Side-chain swaps in a minibinder against a glyoxalase-like protein

Charged and polar groups are well solvated, and a binder that covers them must make up for the water it displaces. That was the problem posed by this site on a glyoxalase-like domain-containing protein from Actinomycetota, where an acidic, proline-containing loop lies beside strands bearing aromatic and charged side chains. All structures and binding outcomes described here were computed, and none was measured.

Target sequence: MSSLVHSITFHCRDPYALATFWSQVTGRPMADEDLPGDPETHVWLPAGPSLLFTRVPGEKVVRNRVHLDVQPDSTRDEEVRRLLGIGATLVDDQRRPDGTGWVVLGDPEGNEFCVERSAAERAATS

Starting sequence of the 90-residue minibinder: GYTREEYRERKKKQRAIMKEYFPDPSDLPDEELAAYLRENGEDYSPSDYSPEELEEIRHRLRLDLSGGFDPNDPEEVRERREYLERLKRR

Modelled complex:
Amino acid sequence: MSSLVHSITFHCRDPYALATFWSQVTGRPMADEDLPGDPETHVWLPAGPSLLFTRVPGEKVVRNRVHLDVQPDSTRDEEVRRLLGIGATLVDDQRRPDGTGWVVLGDPEGNEFCVERSAAERAATS
Amino acid sequence: GYTREEYRERKKKQRAIMKEYFPDPSDLPDEELAAYLRENGEDYSPSDYSPEELEEIRHRLRLDLSGGFDPNDPEEVRERREYLERLKRR
Repeated sequence: MSSLVHSITFHCRDPYALATFWSQVTGRPMADEDLPGDPETHVWLPAGPSLLFTRVPGEKVVRNRVHLDVQPDSTRDEEVRRLLGIGATLVDDQRRPDGTGWVVLGDPEGNEFCVERSAAERAATS
Repeated sequence: GYTREEYRERKKKQRAIMKEYFPDPSDLPDEELAAYLRENGEDYSPSDYSPEELEEIRHRLRLDLSGGFDPNDPEEVRERREYLERLKRR
């Protein structure tokens, strides 16, 4: 018997704001029960683990040892622009001239994550 | 993580605790609002604020009071209850 990865938990200063960002990244809804100021918030995904956001005191002081990789349904470049427009920050641009690579962004709490090639781009560059 | 039903029930419990110990800001007496503002470094005078400004301050107060509070931690609930009891005795 094995375990299912049931949820991924983000510790954060503002669970509602962070869930709002990740709801916009994934296009999936935040839990209807969640309100600004709540000590925990949730984004439900149709497959894989859900995203749980829990308040902790203090600021993030070190880089994450684990991060999410997201695959856009548009192009990678379009998704990077979209995410920067909704509050992401650019951390590291690792795009290559042949269309491979990735872009490292930070969410509003500074958690690093990668924007990969879309499935269509991956097929076209492999 | 939680199933949707577990999460819904968890939120109901959190809301009940928040309602008991952090009442709606519109229901707070002006004395408690003034005490909160003084503890946050502001002098409160009713003549300094319009009704609209007071409503915004009350809304922000609710967000501030609940923002660092964990209704799932019995020690934090006890501390908040004791704080409110001290305020009522004064």

Each variant was made from the parent sequence, meaning the best design up to that point. Swaps always refer to binder residues.

G1S/Y2R/Y7H/G67W, compared with the starting sequence, was predicted to reduce affinity for the target. It replaced tyrosines in the N-terminal loop and helix 1, along with two flexible loop glycines. Neither design could be placed reliably on the target, so no contacts explained the difference.

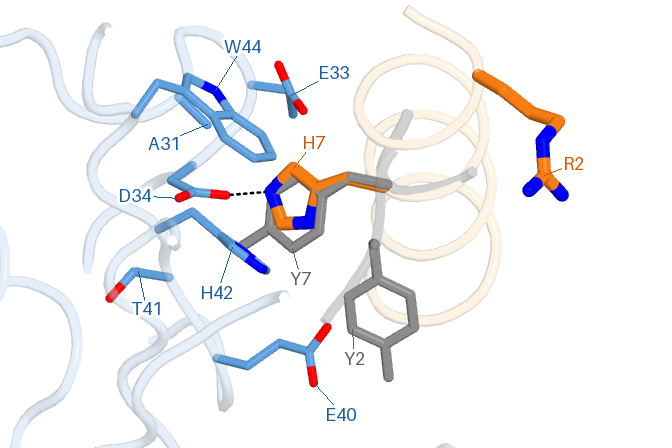
Y7H and Y2R, with old side chains in gray, new ones in orange and target residues, including D34, E40 and H42, in blue. These views use one predicted model apiece and draw its polar contacts as dashes; the description keeps to bonds found in a majority of the models.

For Y2M/Y7R/Q14K/G68K versus the parent sequence, the advantage in predicted binding went to the parent. The swaps added positive charge to helix 1 and a loop, but the binding mode remained undefined. Extra basic groups at these positions were apparently not enough to engage the acidic site.

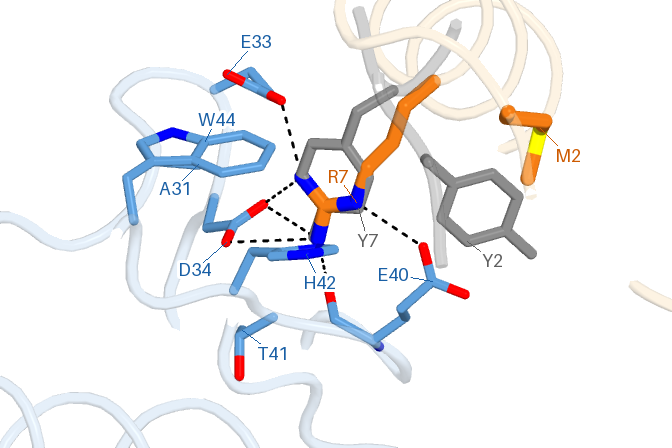
Y7R and Y2M, shown with target residues including E33, D34, E40 and W44.

The next variant, T3I/K11A/Q14Y/R15Y, hurt modelled binding. It exchanged polar and basic side chains in and just before helix 1 for aliphatic and aromatic ones. Without a dependable complex for either design, the cause could not be traced, and the starting sequence remained the parent.

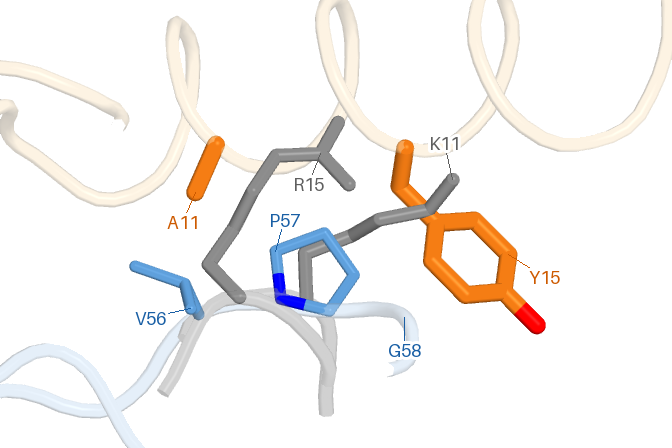
K11A and R15Y, shown with target V56, P57 and G58.

R8K/L61A/L63N/D64N was expected to improve binding. A defined complex emerged, in which binder K8 on helix 1 lay against target E33, while binder N63 on helix 3 met target G37 and hydrogen-bonded to target R55. Its helix 3 neighbors A61 and N64 made no lasting contact. The amide at position 63 offered a hydrogen bond that leucine could not, and removing the charge at 64 may have eased the approach to the acidic loop, although no swap was tested alone. This variant became the parent sequence.

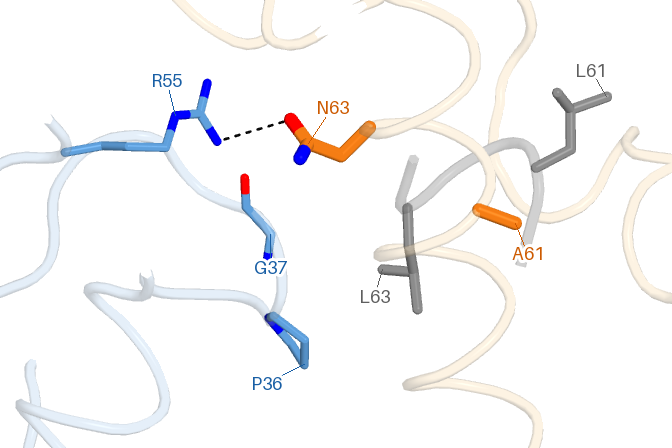
L63N and L61A, shown with target P36, G37 and R55.

When the binder carried G1N/Y7M/N63D/P71W, its predicted affinity fell sharply. In the parent, binder Y7 rested against target A31, D34, E40, T41, H42 and W44, hydrogen-bonding to D34 and the backbone of E40. Methionine has neither the ring nor the hydroxyl for that role, and N63D put a negative charge near the acidic loop. The other swaps altered binder G1, whose backbone had bonded to target S7, and binder P71, which had touched target P39. The variant had no reliable placement.

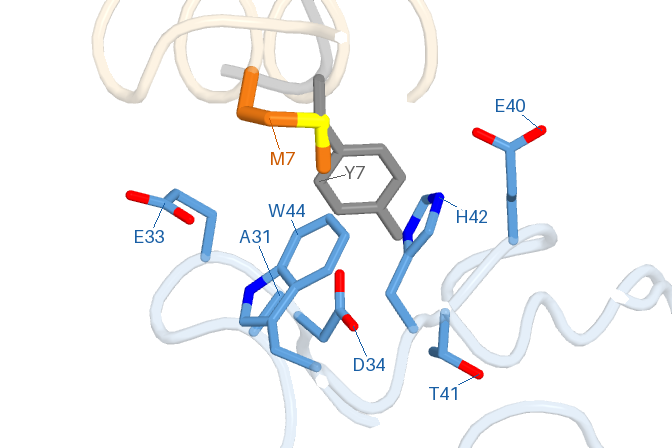
Y7M, shown with target residues including A31, D34, H42 and W44.

With Y7T/K8H/H59I/N72Y in place, the target was predicted to be held much more weakly. Threonine was probably too short to reach the partners of binder Y7. Binder K8 had contacted target E33, H59 on helix 3 had leaned on target L35 and P36, and loop residue N72 had only grazed target P39 and E40. The new complex was too uncertain to show what the replacements did.

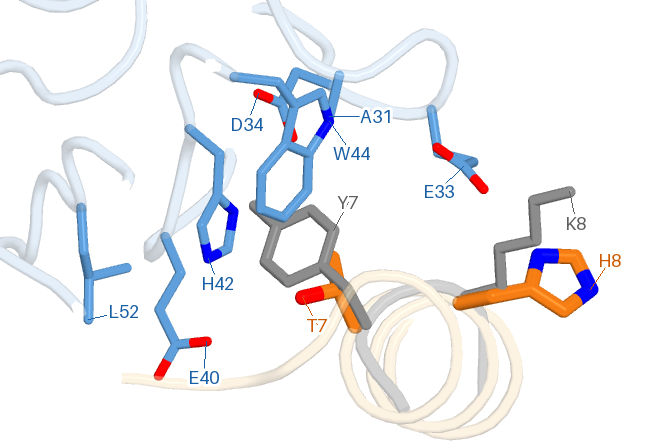
Y7T and K8H, shown with target residues including E33, D34, E40 and H42.

R4E/K8R/R58K/A61L, compared with the parent sequence, was predicted to reduce affinity. Binder R4 on helix 1 had lain against target W44, and glutamate is generally a poorer partner than arginine for an electron-rich indole ring. K8R preserved the charge beside target E33, and binder positions 58 and 61 had made no persistent contact. The charge reversal was therefore a plausible cause, but the variant gave no defined complex in which to check it.

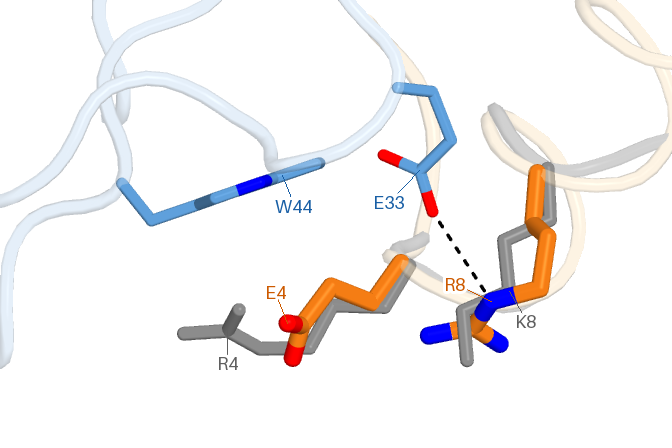
K8R and R4E, shown with target E33 and W44.

For S45D/F69Y/R80K/E82A versus the parent sequence, a large advantage in predicted binding went to the variant. None of the new side chains, in loops at 45 and 69 and on helix 4 at 80 and 82, contacted the target steadily, and the hydrogen bond from the backbone of binder F69 to target R55 disappeared.

Elsewhere, binder Y2 left target L52 and hydrogen-bonded to target E40, binder Y7 gained contact with target E33, and the backbone of binder Y36 bonded to target R55. Binder G1 lost its bond to target S7, and binder K8 drew back from target E33. The swaps may have acted indirectly through the binder's shape or orientation, but their own contacts did not explain the gain. All four were carried forward into the new parent sequence.

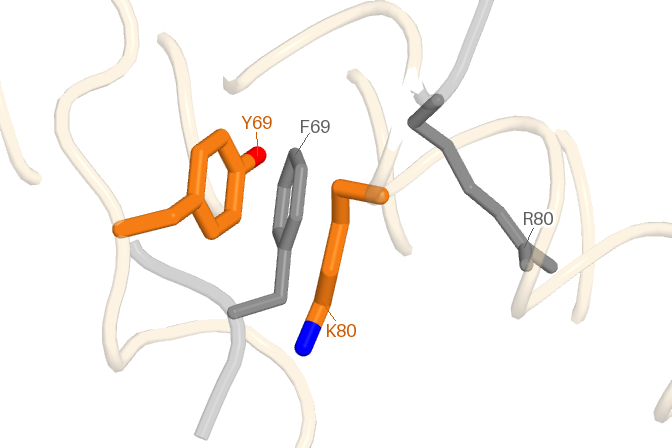
F69Y and R80K, with no target residue near enough to be drawn.

The next set of swaps, T3F/R4Q/Y7D/R15Q, hurt modelled binding severely. Binder R15 on helix 1 had formed a salt bridge with target D38, bonded to the backbone of target E33 and touched target L35. Glutamine removed its charge, while Y7D placed a carboxylate where target D34 and E40 would probably repel it. Binder R4 had contacted target W44, and binder T3 had been peripheral. No dependable binding mode remained.

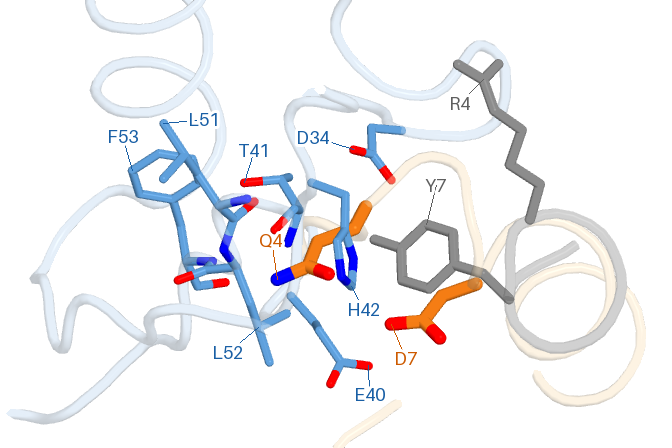
Y7D and R4Q, shown with target residues including D34, E40, T41 and H42.

R15M/E39K/E56D/N63K was expected to weaken binding greatly. Two salt bridges were affected: methionine could not replace binder R15 opposite target D38, and E39K on helix 2 turned the partner of target R55 into a like charge. Binder N63 had fitted against target L35, G37 and D38 and bonded to the backbone of target P36, a close approach that may not suit the longer lysine. Binder E56 had no steady partner. The variant could not be positioned with confidence.

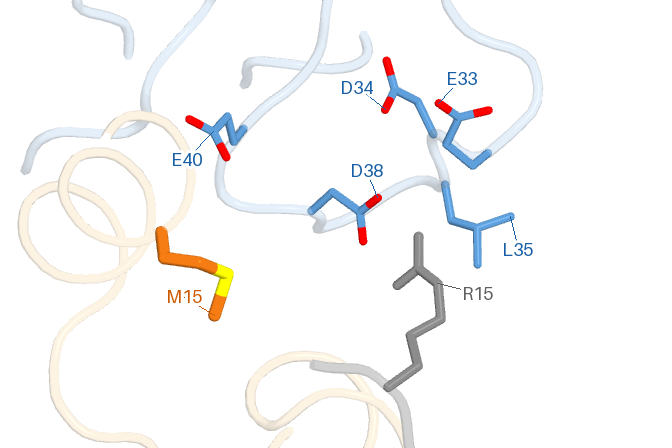
R15M, shown with target E33, D34, L35, D38 and E40.

When the binder carried R4I/Y7N/Y36W/G67Y, its predicted affinity fell steeply. Binder N7 hydrogen-bonded to target E33 and D34 and touched target H42, but covered much less of the surface than tyrosine had. Binder I4 still met target W44, and binder W36 still met target R55, though without the backbone bond. Target E40 lost its bonds to binder Y2 and R10. New contacts from binder Y67 to target D38 and P39, and a salt bridge from binder R60 to target D14, evidently did not compensate.

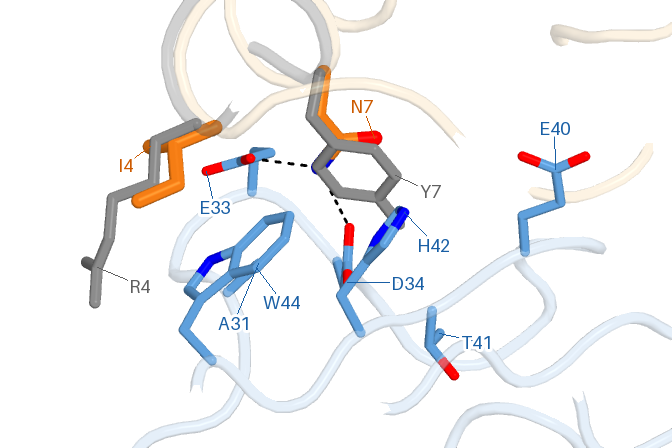
Y7N and R4I, shown with target residues including E33, D34, H42 and W44.

With Y2W/K8R/Y36H/N64H in place, the target was predicted to be held more weakly. Binder W2 lay against target E40 and L52 but lacked the tyrosine's hydrogen bond, binder H36 no longer engaged target R55, and binder Y7 lost its packing against target E40. These losses seemed to outweigh a firmer contact between binder R8 and target E33 and a new hydrogen bond from binder H64 to target R55.

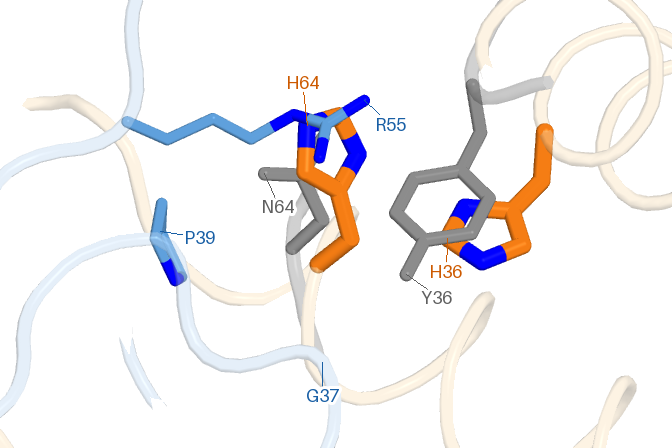
N64H and Y36H, shown with target G37, P39 and R55.

Y7F/R10L/R15A/R60D, compared with the parent sequence, was predicted to reduce affinity greatly. Phenylalanine kept the ring at binder position 7 but lacked its hydrogen-bonding hydroxyl. R10L and R15A removed the salt-bridge partners of target E40 and D38, and R60D put an acid where arginine had rested on target P36 and G37. The complex became undefined, and with so much positive charge removed at once, the cost of the hydroxyl could not be separated out.

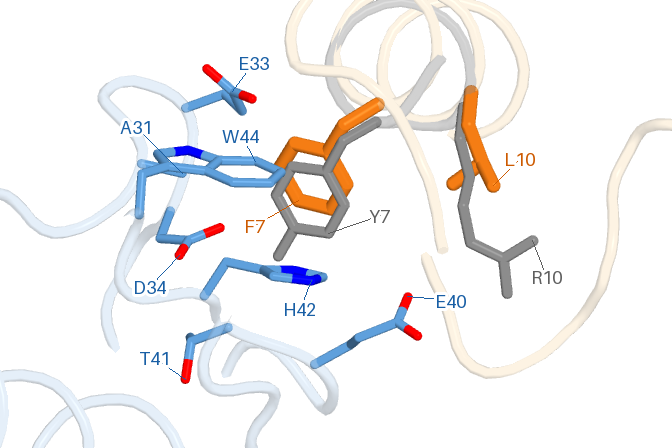
Y7F and R10L, shown with target residues including D34, E40, H42 and W44.

For R4F/Y7R/E39Q/E56D versus the parent sequence, predicted binding favored the parent by a wide margin. Binder R7 formed a salt bridge with target E40 and a hydrogen bond to target H42, but the tyrosine's broad contact was gone, as were the bonds from binder Y2 and R10 to target E40. Complementary charge thus appeared a poor substitute for the ring. Binder Q39 touched target R55 without a salt bridge, and binder Y36 lost its bond to that arginine. Binder F4 stayed on target W44, while binder D56 made no lasting contact.

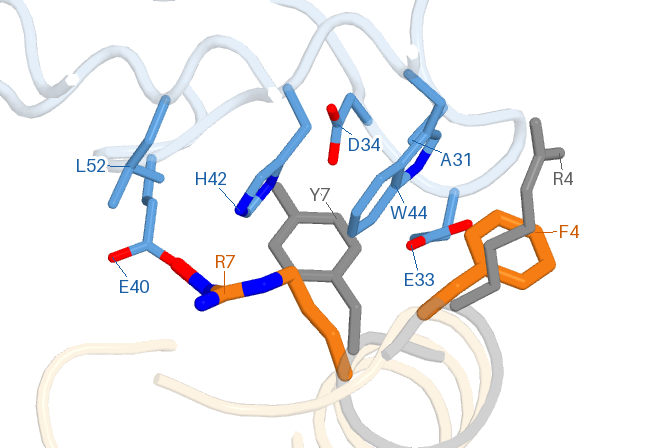
Y7R and R4F, shown with target residues including E40, H42 and W44.

The next variant, Y7A/E39D/N40H/E56D, hurt modelled binding. Binder A7 reached only target W44, and binder Y2 lost its bond to target E40. On helix 2, D39 kept the salt bridge to target R55 and bonded through its backbone to target R13. Binder H40 gave up the asparagine's bond to target R55 for one to the backbone of target R13, and touched target D14. The decline was milder than in the other position 7 variants of this parent, perhaps because helix 2 compensated or because alanine was easier to accommodate.

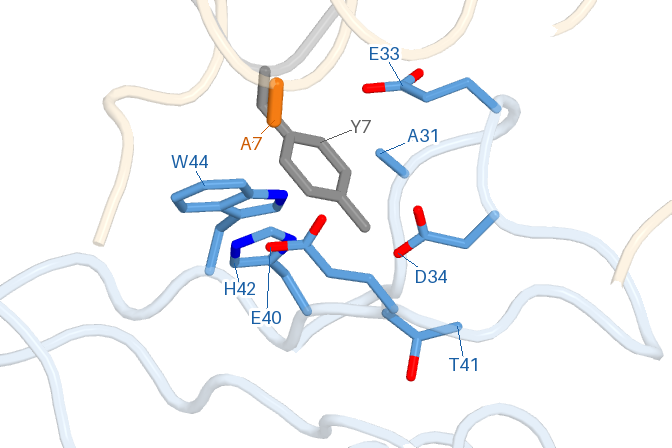
Y7A, shown with target residues including A31, D34, H42 and W44.

Y36D/E39T/N40D/N64E was expected to weaken binding severely. All four original side chains had surrounded target R55: binder Y36 and N64 lay against it, E39 paired with its charge and N40 hydrogen-bonded to it. Binder N64 had also shared a backbone-to-backbone bond with target G37. Although acids might seem suited to an arginine, the swaps removed the existing salt bridge and clustered carboxylates that may have repelled one another and the acidic loop. No reliable complex was obtained.

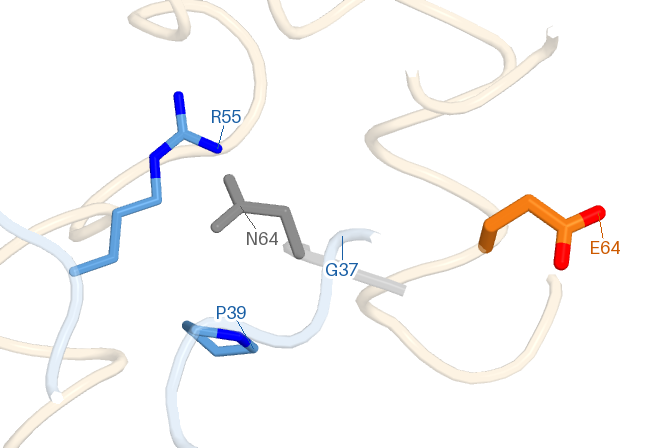
N64E, shown with target G37, P39 and R55.

When the binder carried K11Y/Y36D/R60W/N63T, its predicted affinity fell sharply. Binder K11 on helix 1 had formed salt bridges with target D34 and D38 and bonded to the backbone of target E40, a role that neutral tyrosine was unlikely to fill. Y36D removed the ring beside target R55, while R60W and N63T changed the shape of helix 3 where it met target P36 and G37. The variant had no well-defined placement, leaving the share of each swap unknown.

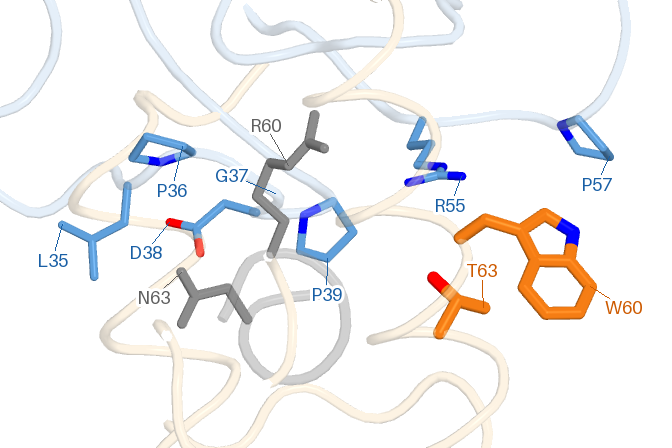
N63T and R60W, shown with target residues including L35, P36, G37 and D38.

The best design overall combined R8K/L61A/L63N/D64N with S45D/F69Y/R80K/E82A. It was predicted to bind far better than the starting sequence, through a confidently modelled interface.

Final sequence: GYTREEYKERKKKQRAIMKEYFPDPSDLPDEELAAYLRENGEDYDPSDYSPEELEEIRHRARNNLSGGYDPNDPEEVREKRAYLERLKRR

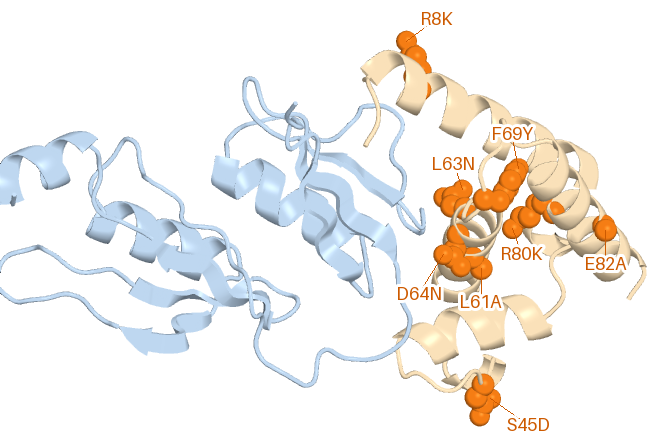
The whole final complex, with the target in pale blue, the binder in pale orange and side chains that differ from the start as orange spheres.

The predictions favored a binder that presented a tyrosine and several basic side chains on helix 1. Binder Y7 combined broad contact around target H42 and W44 with hydrogen bonds to target D34 and the E40 backbone. Binder R10, K11 and R15 paired with the target acids D34, D38 and E40, supported by binder Y2 at target E40 and binder R4 at target W44. Opposite target R55, the favored arrangement on helix 2 was a tyrosine at 36, an acid at 39 and a neutral amide at 40. On helix 3, it was an arginine at 60 and small neutral amides at 63 and 64, following the target loop from L35 to D38.

The predictions disfavored variants that replaced binder Y7, stripped basic residues from helix 1, reversed the charge at 39, or added acids beside the acidic loop or around target R55. New contacts elsewhere did not make up for such changes. Because every variant carried several swaps, these preferences remain inferences about individual positions.